# Fitting a minibinder to an antitoxin

The site on this antitoxin poses a mixed chemical problem. Its helices and loops place phenylalanines, leucines and a methionine beside many acidic side chains, so a binder must cover greasy surface without stranding charges away from water.

Target antitoxin: MTTLSITEASRSGLSALVAAAEEGHDTALSRHGKVVAEVVSAQEIARLRQDRETLRDAALVMARFATDSGVRTTLDEAMEFFNLDRAELEAENAEEAKSADS

Starting minibinder, 76 residues: SEAEELRKENMQTLALIKRIAKREGIMSSLVENQIAIIKAAIENTEASQETIEVLLNILINLMIEIEREEERRRRQ

Computed backbone of the complex, before any changes:
């Protein structure tokens, strides 16, 4: 991590900061000796945002796992709840699989 | 092998659950992410069948809760 003041970053040029970020070399920007921002690639930020969402969802699953009552709902009971026919669902999946192959 | 047959059965179950979510219009990002987590667990050789069954049940119950909540909202 390279740290530059705002003035130093301006003198280095925006293209140089962007190119470094695209290569995985982030630049920290300081104001009055305190880091206040970082220059990172758009791909890295998108990945971090996806990771945060995935971790949040994994934590929710783990919380439900830890508080599991032991009561089980079978797939057939779920289909009754939703008023759906197993054979129809299986046929739709088989048709979708054929389309994916072509 | 027994392990490969169980993996196939689990993937079939997951595919049916995914179809239900699509048909019922409850395919949210949360439901999609849970499907992906379960798919990864099925493909993971260290995940027990018991763990996979609990994860499948958690997803089923989440989907039922979503539908019940939508029913309550419509009635207000």
């Amino acid at each position: 991590m390279t740290t530059l003041s705002i003035t130093e970053a301006s003198r280095s040029g925006l293209s140089a900061l962007v190119a470094a970020a695209e290569e995985g070399h982030d630049t920290a920007l300081s104001r009055h000796g305190k880091v206040v921002a970082e220059v990172v690639s758009a791909q890295e930020i998108a990945r971090l945002r996806q990771d945060r969402e995935t971790l949040r969802d994994a934590a929710l699953v783990m919380a439900r796992f830890a508080t599991d009552s032991g009561v089980r709902t079978t797939l057939d009971e779920a289909m009754e709840f939703f008023n759906l026919d197993r054979a129809e669902l299986e046929a739709e999946n088989a048709e979708e699989a054929k389309s994916a192959d072509s | 092998s027994e392990a490969e047959e169980l993996r196939k059965e689990n993937m079939q179950t997951l595919a049916l659950i995914k179809r239900i979510a699509k048909r019922e219009g409850i395919m949210s990002s949360l439901v999609e992410n849970q499907i992906a987590i379960i798919k990864a667990a099925i493909e993971n050789t260290e995940a027990s069948q018991e763990t996979i069954e609990v994860l499948l049940n958690i997803l089923i119950n989440l989907m039922i809760e979503i539908e019940r909540e939508e029913e309550r909202r419509r009635r207000q």

Binder helix 1 lies along the target from Leu75 to Glu96, helix 2 sits by target Asp57, and helix 3 runs from target Phe65 past Thr73 to Phe82. All structures and binding outcomes here are computed predictions, with nothing measured experimentally.

## Trial 1

A15S, R19H and I26L are predicted to be deleterious. Binder Arg19 forms salt bridges with target Glu92 and Glu96, where histidine offers only hydrogen bonds. The other two positions keep their partners, so lost charge pairing is the likeliest cost.

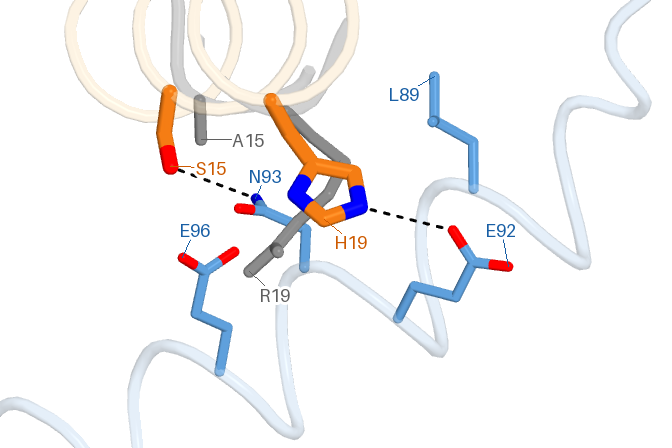
R19H and A15S, old side chains gray and new ones orange, beside target Leu89, Glu92, Asn93 and Glu96 in blue. Each close-up shows one of several predicted models, with close polar atoms joined by dashes; a bond that most other predictions lack is treated as absent in the text.

## Trial 2

With I17V, R19L and I37V, predicted affinity is lower than for the starting design. Binder Leu19 still lies against target Leu89 but cannot pair with the glutamates, and binder Lys22 loses its salt bridge too. The shorter binder Val37 only grazes target Ala58.

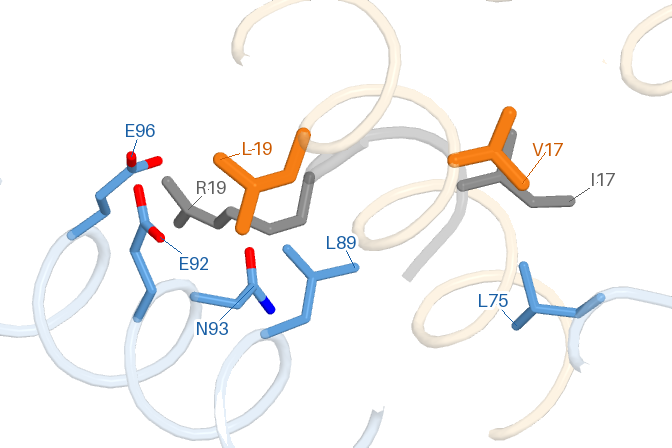
R19L and I17V with target Leu75, Leu89, Glu92 and Glu96.

## Trial 3

I17F, S29V and L30W bring a large predicted loss. The binder cannot be placed reliably, so its new contacts are unknown. The aromatic rings may be too bulky beside target Leu75 and Asp57.

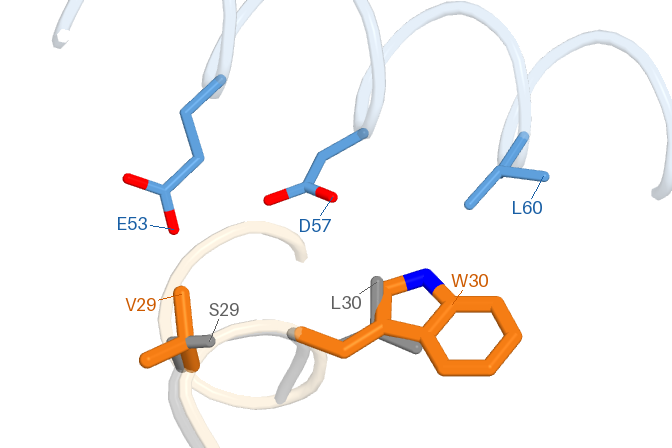
L30W and S29V, laid onto the earlier pose, near target Glu53, Asp57 and Leu60.

## Trial 4

S29Y, N33Y and L55I are expected to hurt. Binder Asn33 hydrogen-bonds to target Asp57, a geometry that the much longer tyrosine would probably struggle to reproduce. The variant's placement is too uncertain to confirm this.

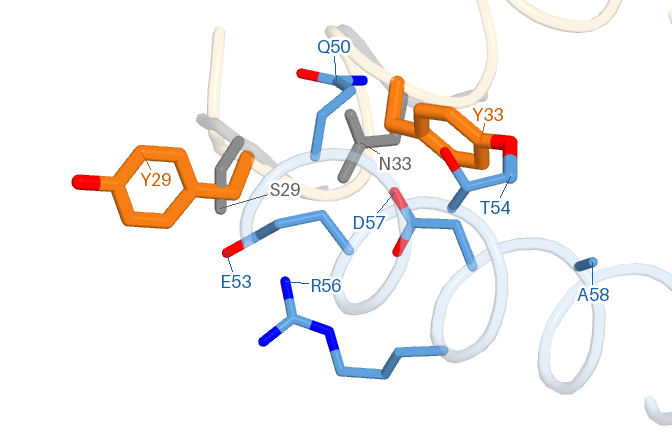
N33Y and S29Y near target Glu53, Thr54, Asp57 and Ala58.

## Trial 5

E24W, I37F and I58L are predicted to be harmful. Binder Trp24 adds contact with target Leu84, while binder Leu58 keeps target Phe65 but shifts its other packing from Arg64 to Asp68. Binder Asn57 loses its hydrogen bond to the target Val71 backbone. With contacts both gained and lost, the cause is unclear.

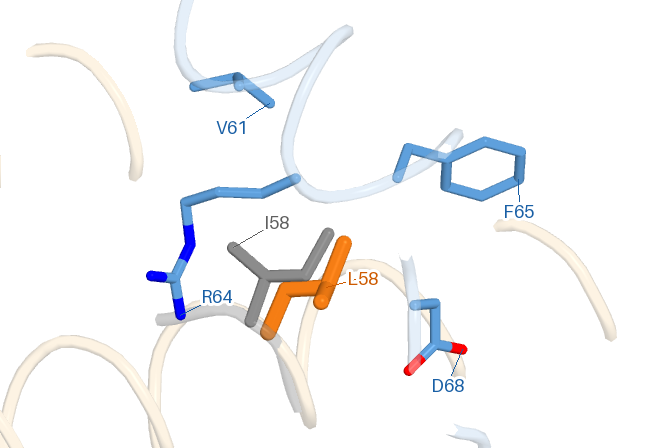
I58L among target Val61, Arg64, Phe65 and Asp68.

## Trial 6

T13R, I17L and T51S are predicted to be beneficial, and this variant becomes the running best. Binder Arg13 and Leu17 rest against target Leu75, which their predecessors hardly reach. On helix 3, Ser51 and the unchanged Leu55 now meet target Phe65. Fuller coverage of these hydrophobic side chains plausibly explains the gain, though no substitution can be credited alone.

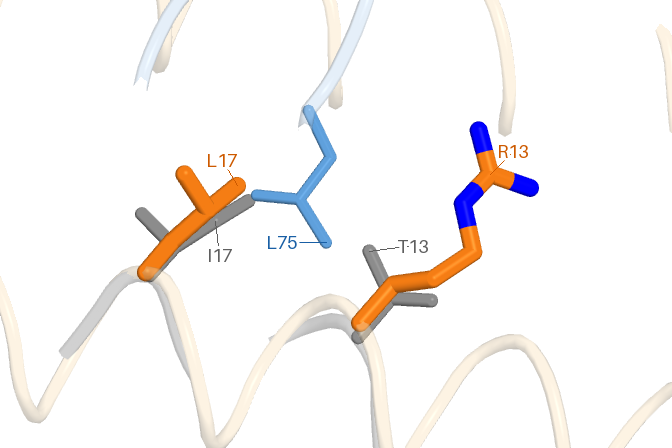
I17L and T13R beside target Leu75.

## Trial 7

R13M, I26W and I64K are expected to hurt badly, and they leave the binding mode unresolved. In the running best, binder Ile64 lies against target Phe81 and Phe82, and binder Ile26 touches the latter. A charge and a bulky ring may both fit poorly at this aromatic patch.

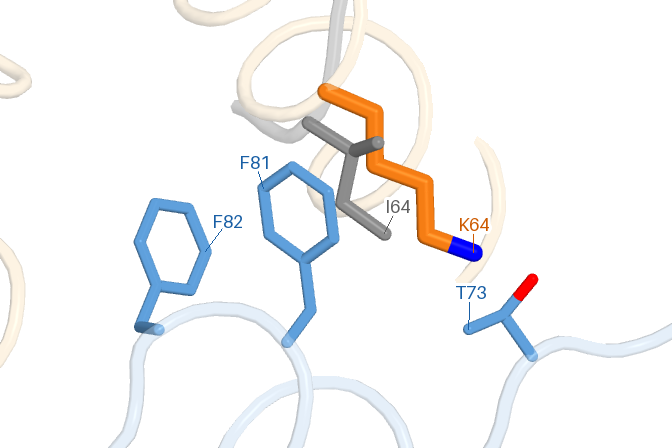
I64K, superimposed on the earlier pose, with target Thr73, Phe81 and Phe82.

## Trial 8

After A15I, R19E and K22Q, predicted affinity is far lower. No dependable complex emerges, but electrostatics suggests a reason: the binder gives up the positive charges of Arg19 and Lys22 and presents a carboxylate to target Glu92 and Glu96.

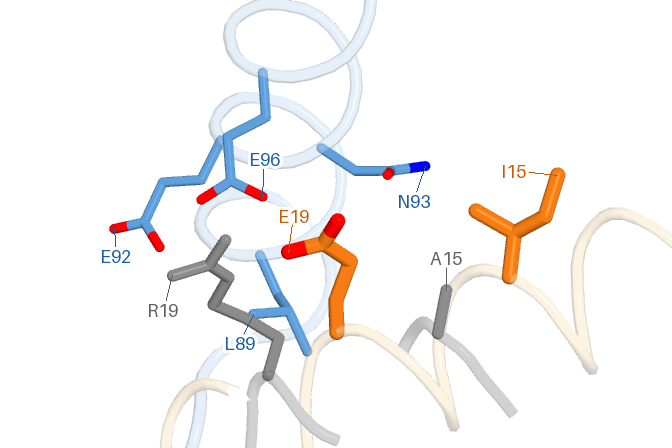
R19E and A15I with target Leu89, Glu92, Asn93 and Glu96.

## Trial 9

I26W, L30R and N57M are predicted to be strongly deleterious. The amide of binder Asn57 hydrogen-bonds to the target backbone at Val71 and Thr73, which methionine's side chain cannot mimic. Without a trustworthy pose, the other two substitutions remain equally suspect.

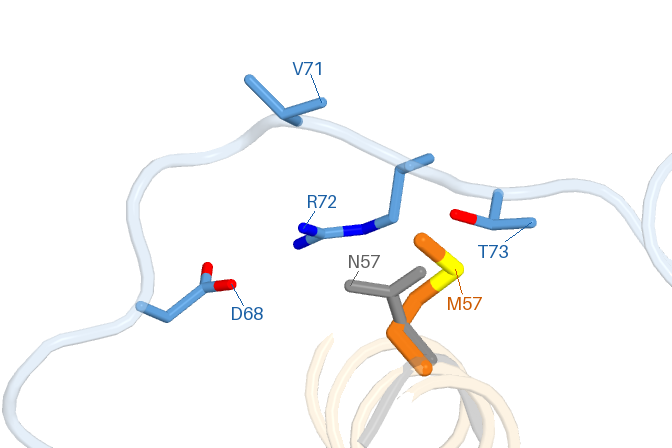
N57M, overlaid on the earlier pose, beside target Val71, Arg72 and Thr73.

## Trial 10

Q34A, V54I and L62I give a predicted gain, and all three are carried forward. Binder Ile54 offers a larger side chain to target Phe65 and Asp68, and binder Ile62 settles against target Arg64. Binder Ala34 largely releases target Val61, while its neighbours Ser29 and Asn33 gain packing with target Glu53 and Thr54, respectively. Perhaps the smaller residue lets helix 2 seat more closely, although the effects cannot be separated.

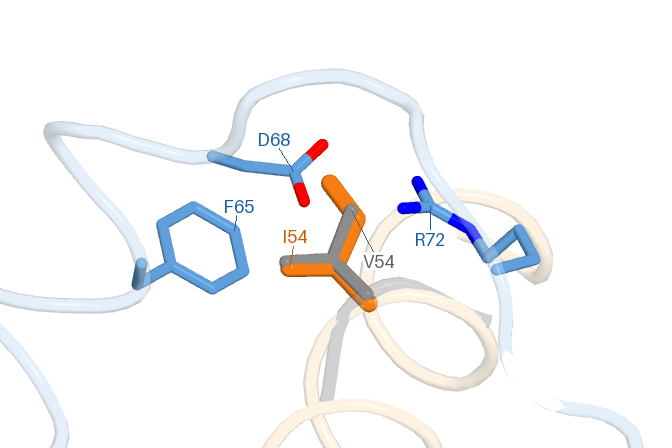
V54I with target Phe65, Asp68 and Arg72.

## Trial 11

L16Y, S29R and E65Q are predicted to be harmful relative to the new running best. Binder Tyr16 loses leucine's contacts with target Met79 and Leu89, and binder Gln65 reduces the salt bridge with target Arg64 to a hydrogen bond. Binder Arg29 pairs with target Glu53, apparently without making up the difference.

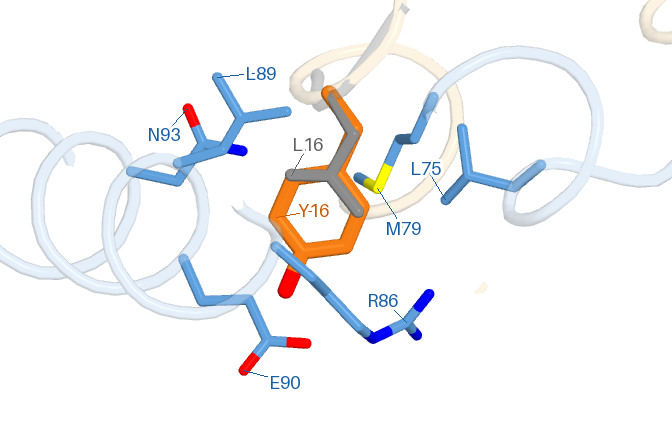
L16Y among target Leu75, Met79, Leu89, Glu90 and Asn93.

## Trial 12

R23K, E24A and N33Q are predicted to be neutral, so the running best stands. Binder Lys23 preserves the salt bridge to target Glu92, and binder Ala24 still touches target Phe82, which may explain the tolerance. Binder Gln33 loses the hydrogen bond to target Asp57 but remains packed against it.

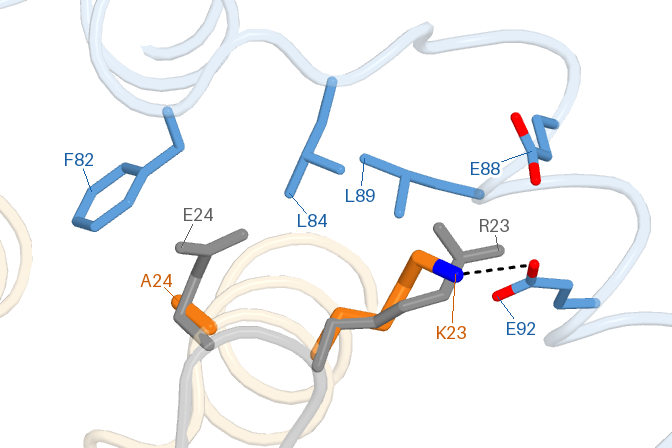
R23K and E24A near target Phe82, Leu84, Leu89 and Glu92.

## Trial 13

A15D, R23Y and I54W produce a large predicted loss, with no well-defined docking. Tyrosine removes the charge that pairs with target Glu92, aspartate adds an acid near that same acidic stretch, and tryptophan may crowd target Phe65. Any of these could contribute.

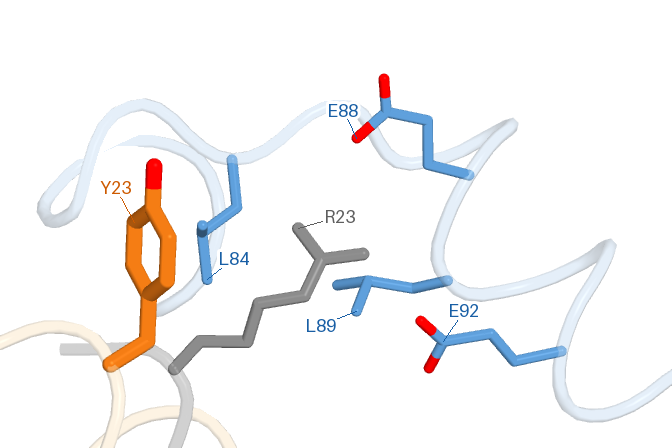
R23Y beside target Leu84, Glu88, Leu89 and Glu92.

## Trial 14

L30I, S51A and M63Y are predicted to be harmless, but are not kept. The new residues retain contact with target Asp57, Phe65 and Phe82, respectively. Binder Ile26 and Ile64 slip off target Phe82, and binder Asn61 loses its hydrogen bond to target Thr73, at no evident net cost.

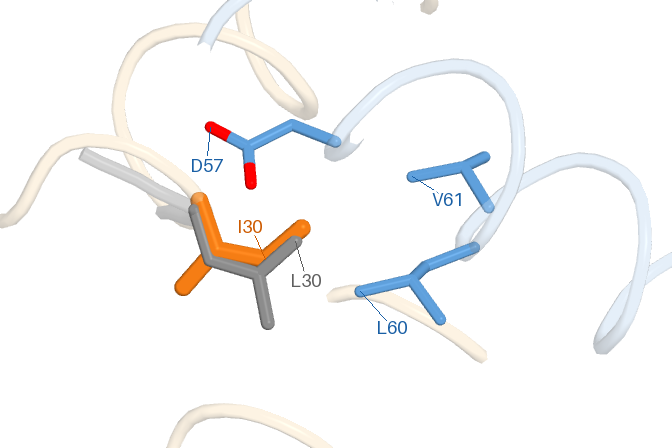
L30I with target Asp57, Leu60 and Val61.

## Trial 15

With L16T, I58A and I60V, predicted affinity is much lower. Each trims a packed binder side chain: Leu16 among target Leu75, Met79 and Leu89, Ile58 against target Arg64 and Phe65, and Ile60 against target Thr73. Lost hydrophobic burial is a reasonable inference, though the new arrangement is uncertain.

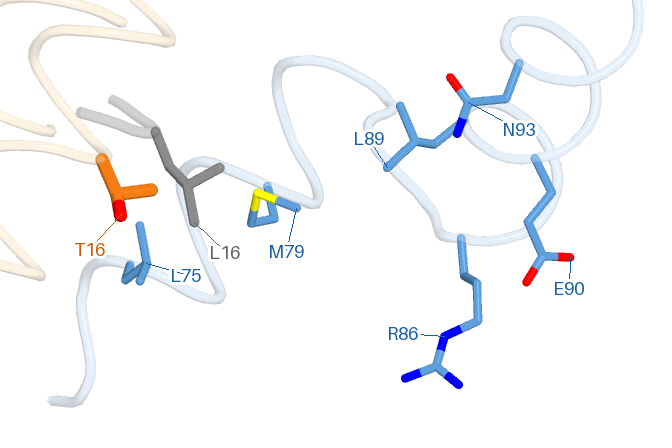
L16T among target Leu75, Met79, Leu89 and Glu90.

## Trial 16

A15E, S29R and I58W are expected to hurt severely, and no credible binding geometry is found. Tryptophan may overfill the space that binder Ile58 occupies beside target Phe65, while binder Glu15 brings negative charge toward an already acidic target helix.

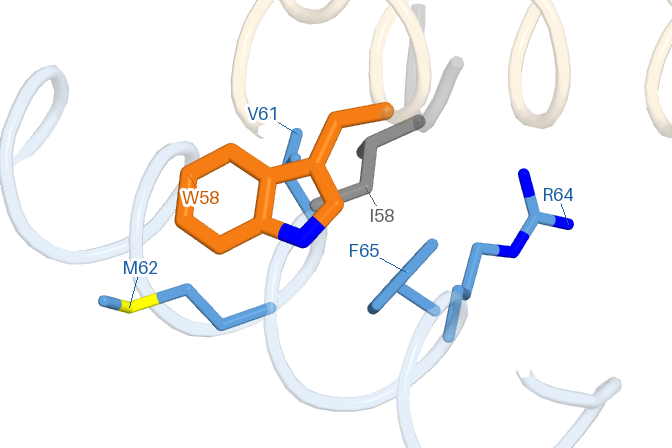
I58W near target Val61, Met62, Arg64 and Phe65.

## Trial 17

R19N, I58R and E65R are predicted to be highly deleterious. The complex is too uncertain to read, but the binder loses the side chains that form salt bridges at positions 19 and 65. The new arginines would also stand near target Arg64, probably repelling it.

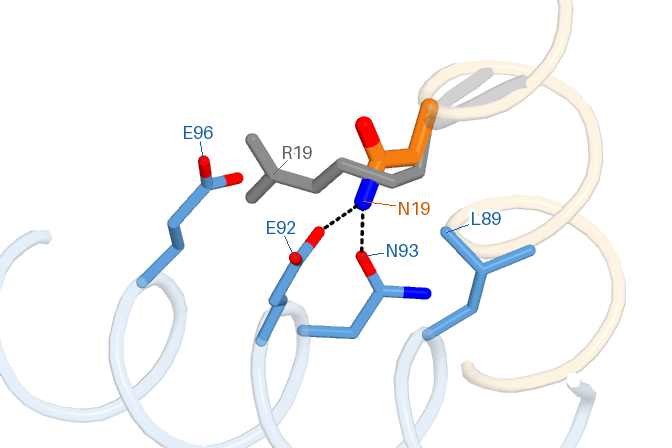
R19N with target Leu89, Glu92, Asn93 and Glu96.

## What the predictions favor

The overall best comes from trial 10 and carries T13R, I17L, Q34A, T51S, V54I and L62I. Its interface is modelled with confidence, and its predicted gain over the start is large.

Final design: SEAEELRKENMQRLALLKRIAKREGIMSSLVENAIAIIKAAIENTEASQESIEILLNILINIMIEIEREEERRRRQ

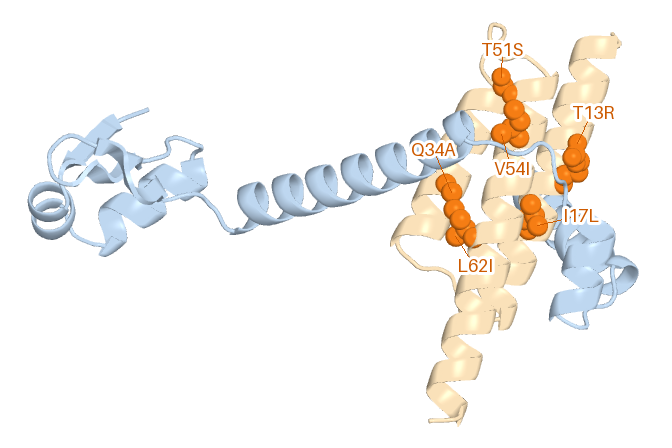
The final complex, with the target pale blue, the binder pale orange and side chains that differ from the start as orange spheres.

Because substitutions always come in threes, preferences at single positions are inferences. On binder helix 1, the predictions favor aliphatic Leu16, Leu17 and Ile20 over the patch formed by target Leu75, Met79 and Leu89. They also favor positive charge facing target Glu92 and Glu96: every variant lacking binder Arg19 fares worse, while position 23 accepts arginine or lysine.

On binder helix 3, they favor Ile54, Leu55 and Ile58 around target Phe65, with a small residue at 51. Binder Asn57 supplies an amide for the target loop's backbone, binder Glu65 an acid for target Arg64, and binder Ile64 a nonpolar surface for target Phe81 and Phe82. Helix 2 does best with modest polar side chains at 29 and 33 and leucine or isoleucine at 30, all facing target Asp57.

The predictions argue against acids at binder positions 15 and 19, tryptophan at 26, 30 or 54, lysine at 64, and every tested replacement of Leu16 or Ile58. This target appears to want closely fitted aliphatic side chains on its hydrophobic patches, with complementary charges at their edges.